Nanobody substitutions against archaeal ribosomal protein uL29

The starting design was a 126-residue nanobody (VHH), modelled with all three CDR loops against the archaeal large ribosomal subunit protein uL29.

Target sequence: MAALKTADIRNMSVEERNQKLKELRDELMHERGVSAMGGAPSSPGAIRALRLNIARILTVQKEEEEI

Starting design: DVQLVESGGGLVQAGGSLRVSCAASGRTATLFAMGWFRQAPGKEREFVAAINLWGSSTYYADSVKGRFTISRDSAKNTVYLQMNSLKPEDTAVYYCAAGDGEPEDLLTNRSAVDYWGQGTQVTVSS

The predicted pose of the binder on its target:
Amino acid sequence: MAALKTADIRNMSVEERNQKLKELRDELMHERGVSAMGGAPSSPGAIRALRLNIARILTVQKEEEEI
Amino acid sequence: DVQLVESGGGLVQAGGSLRVSCAASGRTATLFAMGWFRQAPGKEREFVAAINLWGSSTYYADSVKGRFTISRDSAKNTVYLQMNSLKPEDTAVYYCAAGDGEPEDLLTNRSAVDYWGQGTQVTVSS
């Protein structure tokens, strides 16, 4: 999973950032649920990559004072 | 997991225009790139165009630059290929491709494609 670029996140609307954050959190929950049941991840490092991209969105949201 | 469904193929006269679309469904949150490949009879599948799903960057094969435009709908997981000034050599099955890497990876490495569509036929008559 590629790293989100800050410029791309900043070009999103408030609503778009919130929707993408929800989608990534839902996917992270899915990956953690599979792992908790002893299943294999979708790809190596999937959980770490999702966590990093979620953090990048949250950083921009805080800079923009949305949260 | 992810399914790609192409539509909009058909028969068109040389010099004409056609628009094909690809809708992505399923667990699409990790997709970063979508694009188009094509395969003419007796030839290898070749890259046509790719787009960044999180930004605006686009990439084209030299043979289609200036004639084809890739775009996306920001509200949907759908990409479009607008094909103008069509030539008989553009006749092929057009395949949608998607992956979780950078769009330029699709340009250089078909193994970067995680998902393929079933293809849509485009036929350009003289």

Residues are numbered sequentially along each chain, not by an antibody scheme. Every structure and every effect on binding described here was computed, and none was measured.

In CDR1, the binder's R27 and A29 lay along the target helix carrying E23, E27, H30 and E31, while T30 and F32 met the target's N-terminal loop. W54 in CDR2 sat among the target's L4, M12, K20 and L24. In CDR3, D100 and E102 reached the target's A2 and K5. This design was the first baseline, meaning the best design so far, on which each candidate was built and against which it was compared. All substitutions were in the binder.

Candidate 1. T30I/W54F changed the threonine resting on the target's M1 and the tryptophan lying against its L4, M12, K20 and L24. Predicted binding got much worse, and the baseline stayed. No reliable pose emerged, so neither the bulkier branched residue nor the smaller ring could be singled out.

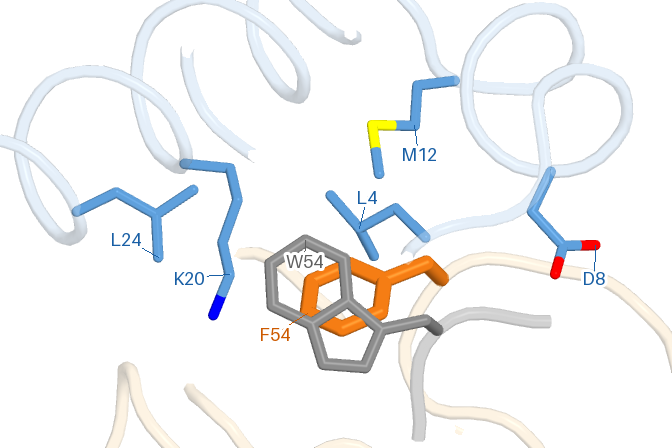
W54F is shown with the old side chain in gray, the new one in orange, and target residues L4, D8, M12, K20 and L24 in blue. The close-ups each come from a single predicted structure, whose polar contacts are dashed; the text goes by what most predictions agree on, which may be fewer bonds.

Candidate 2. R27N/D100N/G101D replaced an arginine that formed salt bridges with the target's E27 and E31 and both hydrogen-bonded to and leaned on H30. D100 touched the target's M1 and shared a backbone hydrogen bond with A2, which G101 only grazed. The predicted consequence was greatly weakened binding, with no dependable pose. Asparagine is too short and lacks the charge to reproduce the salt bridges, which may have contributed alongside the CDR3 changes.

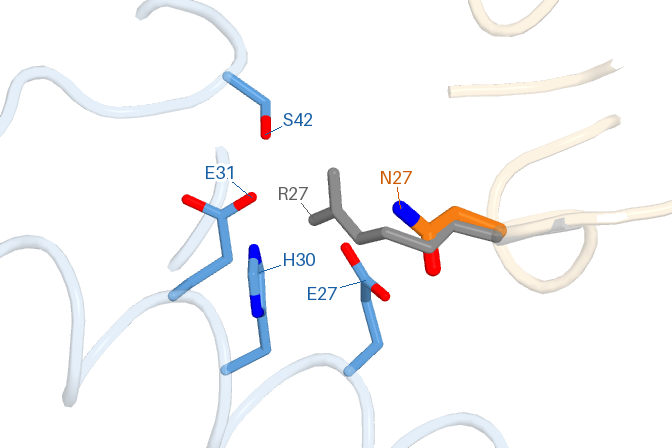
R27N is overlaid on the baseline pose near target E27, H30 and E31.

Candidate 3. D100S/G101A put small neutral side chains at those same CDR3 positions beside the target's M1 and A2. For predicted binding, the pair was essentially inconsequential and was not kept. S100 retained the M1 contact and the hydrogen bond to A2, and A101 still only brushed A2. Because that bond joined main chain to main chain, it apparently did not need the aspartate.

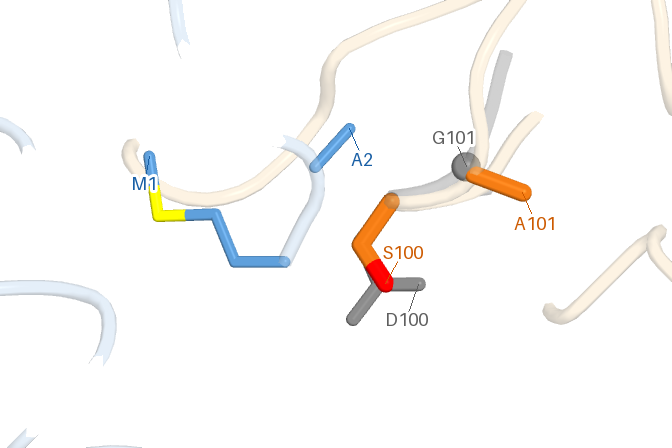
D100S/G101A is shown beside target M1 and A2.

Candidate 4. T30S/G55D removed a methyl group next to the target's M1 and placed an acid where a CDR2 glycine had skimmed the target's D8. The binder was predicted to be far inferior to the baseline and could not be placed with confidence. Repulsion from D8 or poorer packing on M1 could each have been responsible.

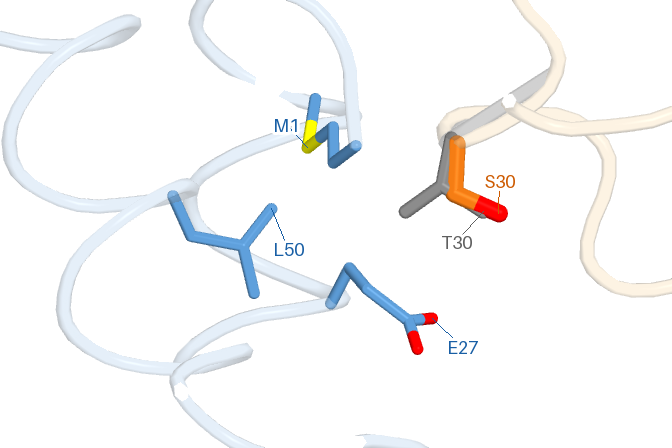
T30S is overlaid on the baseline pose near target M1, E27 and L50.

Candidate 5. F32I replaced the ring that lay across the target's M1, A2, A3 and L4. Predicted binding got much better, and this became the baseline. I32 kept M1, A2 and L4 but gave up A3, while the binder's W54 gained contacts with the target's M1 and I57. The smaller hydrophobic side chain probably let the target's N-terminus settle more snugly between CDR1 and CDR2.

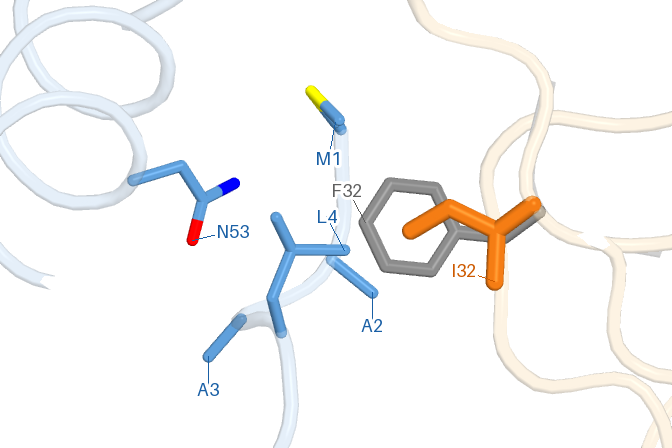
F32I is shown against target M1, A2, A3 and L4.

Candidate 6. G55V added a branched side chain to the glycine at the edge of the target's D8. The consequence was sharply weakened predicted binding and no trustworthy pose. So faint a contact did not explain the loss. The loop may have needed a backbone shape that glycine adopts easily, or had no room for a side chain, and either reason would also fit candidate 4.

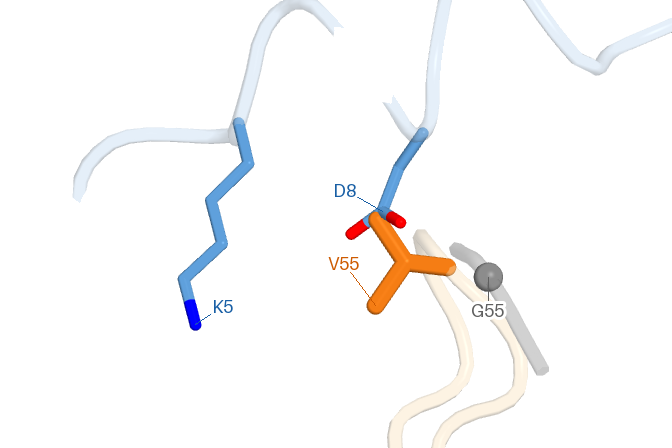
G55V is overlaid on the baseline pose near target K5 and D8.

Candidate 7. L31R/I32F/D100E changed a leucine with no consistent target contact, the isoleucine on the target's M1, A2 and L4, and the aspartate that by now hydrogen-bonded to the backbones of both M1 and A2. For predicted binding, the combination was very harmful, and no convincing pose remained. Undoing F32I probably cost something, but phenylalanine had supported a pose at the start, so the other substitutions may have mattered too.

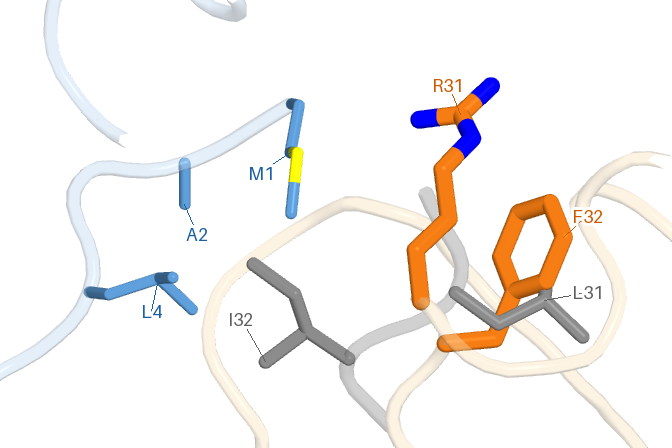
I32F and L31R are overlaid on the baseline pose near target M1, A2 and L4.

Candidate 8. W54A removed the ring system that touched the target's M1, L4, M12, K20, L24 and I57. The modelled binder was far inferior to the baseline, with no reliable placement. A methyl group presumably could not cover this broad, mostly hydrophobic patch, which suggested that position 54 was an anchor.

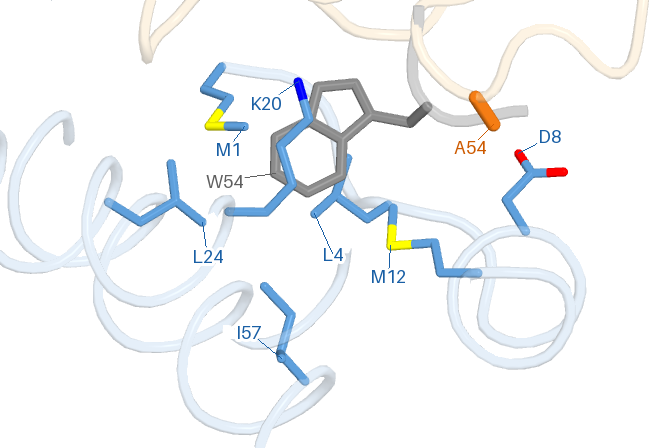
W54A is overlaid on the baseline pose among target M1, L4, M12, K20, L24 and I57.

Candidate 9. D100K/E102N replaced two CDR3 acids: D100, on the target's M1 and A2, and E102, which in this baseline only grazed A2 and K5. Predicted binding got better, and both substitutions were carried forward. K100 lost M1 but kept the backbone bond to A2, N102 lightly touched A2, A3 and K5, and the binder's E104 gained a salt bridge with K5. Reducing the loop's negative charge may have helped it settle with E104 as the partner for K5, though neither change was tested alone.

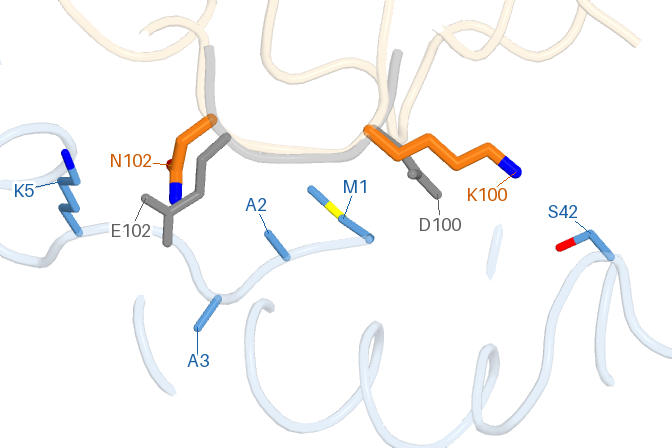
D100K/E102N is shown near target M1, A2, A3 and K5.

Candidate 10. R27G/T30K removed the arginine engaging the target's E27 and H30 and put a charge where threonine had touched M1. The predicted consequence was severely weakened binding, without a credible pose. Losing the salt bridge, loosening CDR1 and setting lysine against a nonpolar residue were all plausible causes.

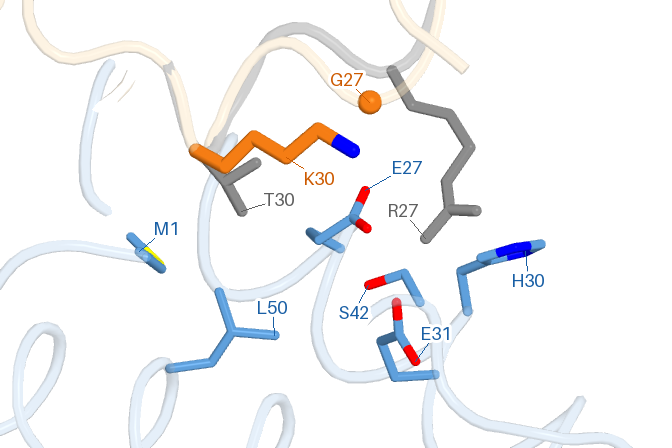
R27G/T30K is shown near target M1, E27, H30 and L50.

Candidate 11. I32T/G55Q/E104V changed the isoleucine on the target's M1, A2 and L4, the glycine near D8, and the glutamate paired with K5. For binding, this was predicted to be very harmful, and the pose became uncertain. The set made a hydrophobic contact more polar, filled the glycine position and removed a salt bridge, so no single cause could be assigned.

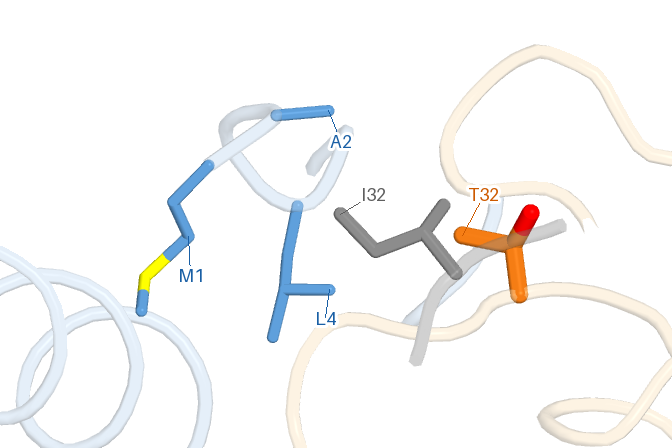
I32T is shown beside target M1, A2 and L4.

Candidate 12. T30M/W54F/G101S changed the threonine on the target's M1, the tryptophan in the hydrophobic patch, and the glycine skimming A2. The binder was predicted to be superior to the baseline and replaced it. M30 reached the target's E27 and L50 as well as M1, F54 kept the tryptophan's contacts except I57, and S101 still hardly met A2. Elsewhere, the backbone of the binder's L53 hydrogen-bonded to K20, framework R72 formed a salt bridge with E16, and N102 hydrogen-bonded to the backbone of A3. A longer residue at 30 and a smaller ring at 54 may together have seated the binder more closely. W54F had also appeared in candidate 1, so its effect may have depended on the surrounding sequence.

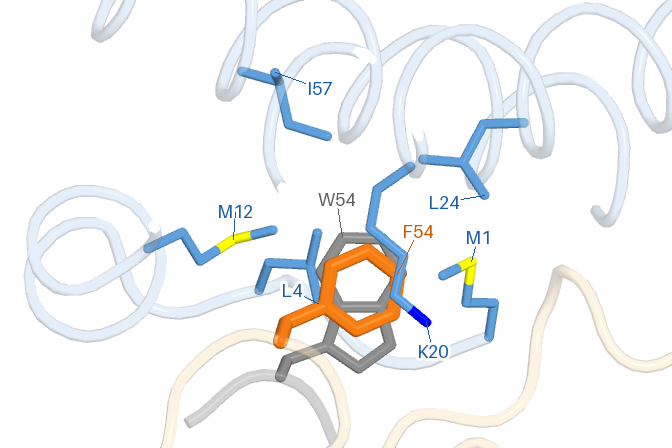
W54F is shown among target M1, L4, M12, K20, L24 and I57.

Candidate 13. M30L put a branched side chain in place of the methionine touching the target's M1, E27 and L50. Predicted binding got worse, and methionine stayed. L30 touched the same residues, and the binder's R27 even regained its salt bridge with E31, so the contacts did not explain the decline. The more flexible methionine may simply have fitted the space better.

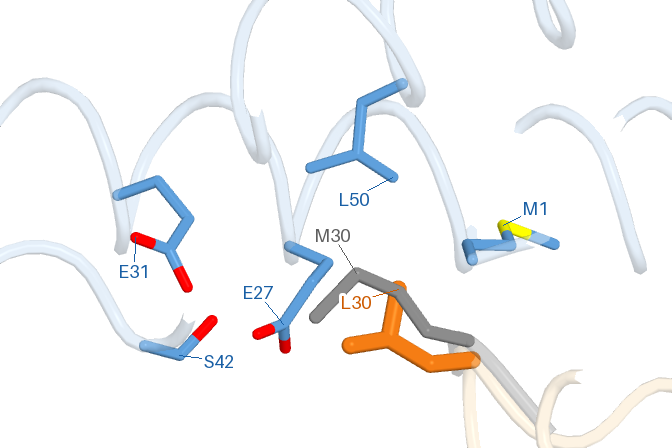
M30L is shown near target M1, E27, E31 and L50.

Candidate 14. A29I/K100L enlarged the alanine resting on the target's E23 and E27 and replaced the lysine whose backbone bonded to A2. The consequence was much weaker predicted binding, with no reliable pose. Isoleucine may have crowded the target helix, although leucine at a position that had so far held only polar residues could also have been at fault.

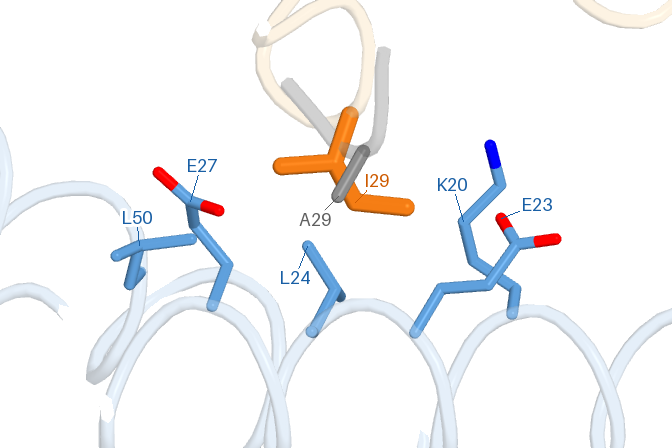
A29I is shown near target K20, E23, L24 and E27.

Candidate 15. R27I replaced the arginine that paired with the target's E27 and both hydrogen-bonded to and rested on H30. For predicted binding, this was harmful, and it was not kept. I27 made only glancing contact with E27 and none with H30. This acidic stretch of helix seemed to favor a long, positively charged side chain, in keeping with candidates 2 and 10.

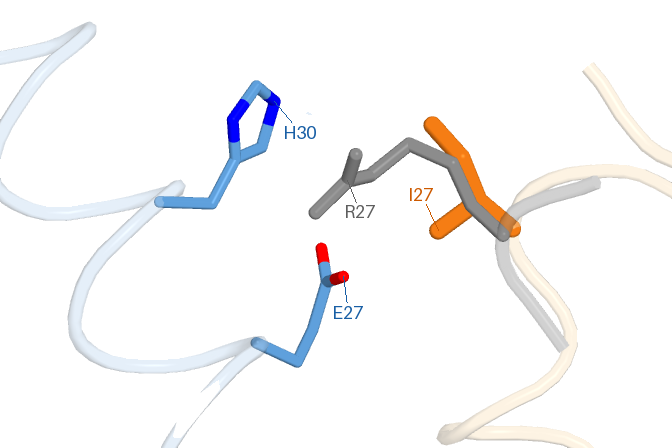
R27I is shown beside target E27 and H30.

Candidate 16. F54L exchanged the ring on the target's M1, L4, M12, K20 and L24 for an aliphatic side chain. The binder was predicted to be far inferior to the baseline. L54 reached only L4 and M12, and the bonds from the binder's L53, R72 and N102 to the target's K20, E16 and A3 disappeared. Hydrophobicity alone was apparently not enough: a broad ring seemed necessary to span the patch and position the rest of the binder.

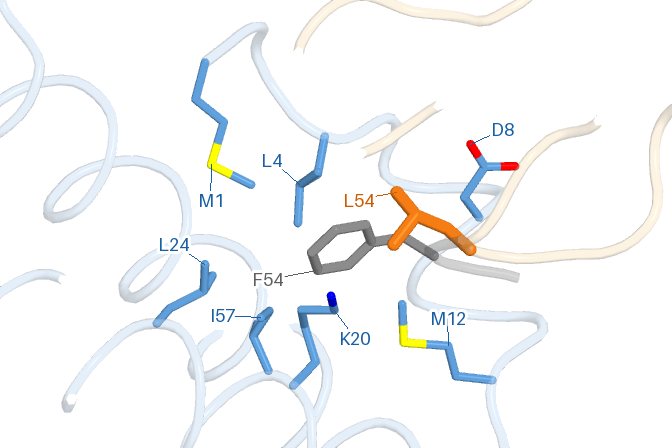
F54L is shown among target M1, L4, M12, K20 and L24.

Candidate 17. I32F/K100D restored the starting residues in place of the isoleucine on the target's M1, A2 and L4 and the lysine bonded through its backbone to A2. Predicted binding got much worse, and no dependable pose was found. This agreed with the preference for isoleucine in candidate 5. Since both residues had been tolerated at the start, they may have fitted poorly with the later substitutions.

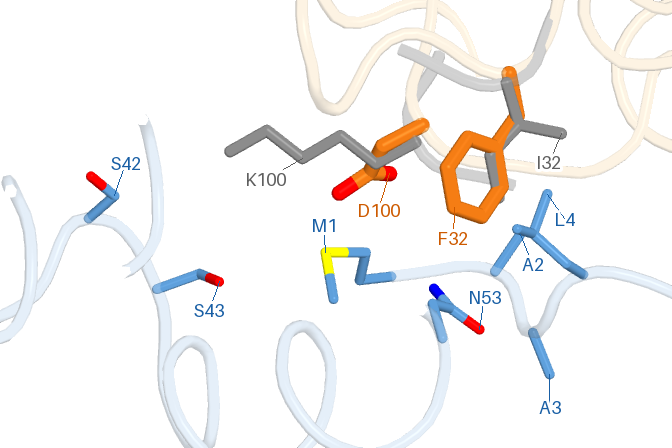
I32F/K100D is shown near target M1, A2, A3 and L4.

The best design overall was candidate 12, carrying T30M/F32I/W54F/D100K/G101S/E102N relative to the start. Its predicted binding was far better than that of the starting design, and its interface was modelled with confidence.

Final design: DVQLVESGGGLVQAGGSLRVSCAASGRTAMLIAMGWFRQAPGKEREFVAAINLFGSSTYYADSVKGRFTISRDSAKNTVYLQMNSLKPEDTAVYYCAAGKSNPEDLLTNRSAVDYWGQGTQVTVSS

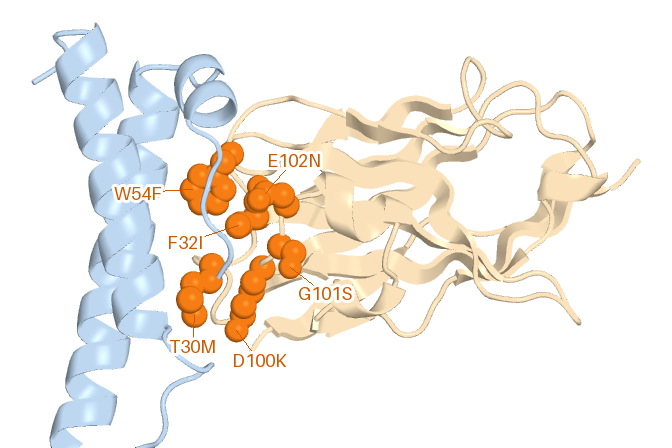
The final complex is shown with the target in pale blue, the binder in pale orange, and side chains that differ from the start as orange spheres.

The predictions favored a hydrophobic center built around the target's M1, L4, M12 and L24. On the binder, that meant an aromatic ring at 54, isoleucine over phenylalanine at 32, and methionine over leucine at 30, reaching toward the target's L50. Around this center they favored arginine at 27 for the target's E27 and H30, and glycine at 55. The best design also kept a small A29 against the target helix and paired the binder's N52, R72 and E104 with the target's D8, E16 and K5, though none of these was varied alone. In CDR3, hydrogen bonds ran to the backbone of the target's A2 and A3, and K100 with N102 was preferred to the original acids. The clearest things to avoid, by these predictions, were a small or aliphatic residue at 54, a side chain at 55, a return to phenylalanine at 32, and loss of the arginine at 27.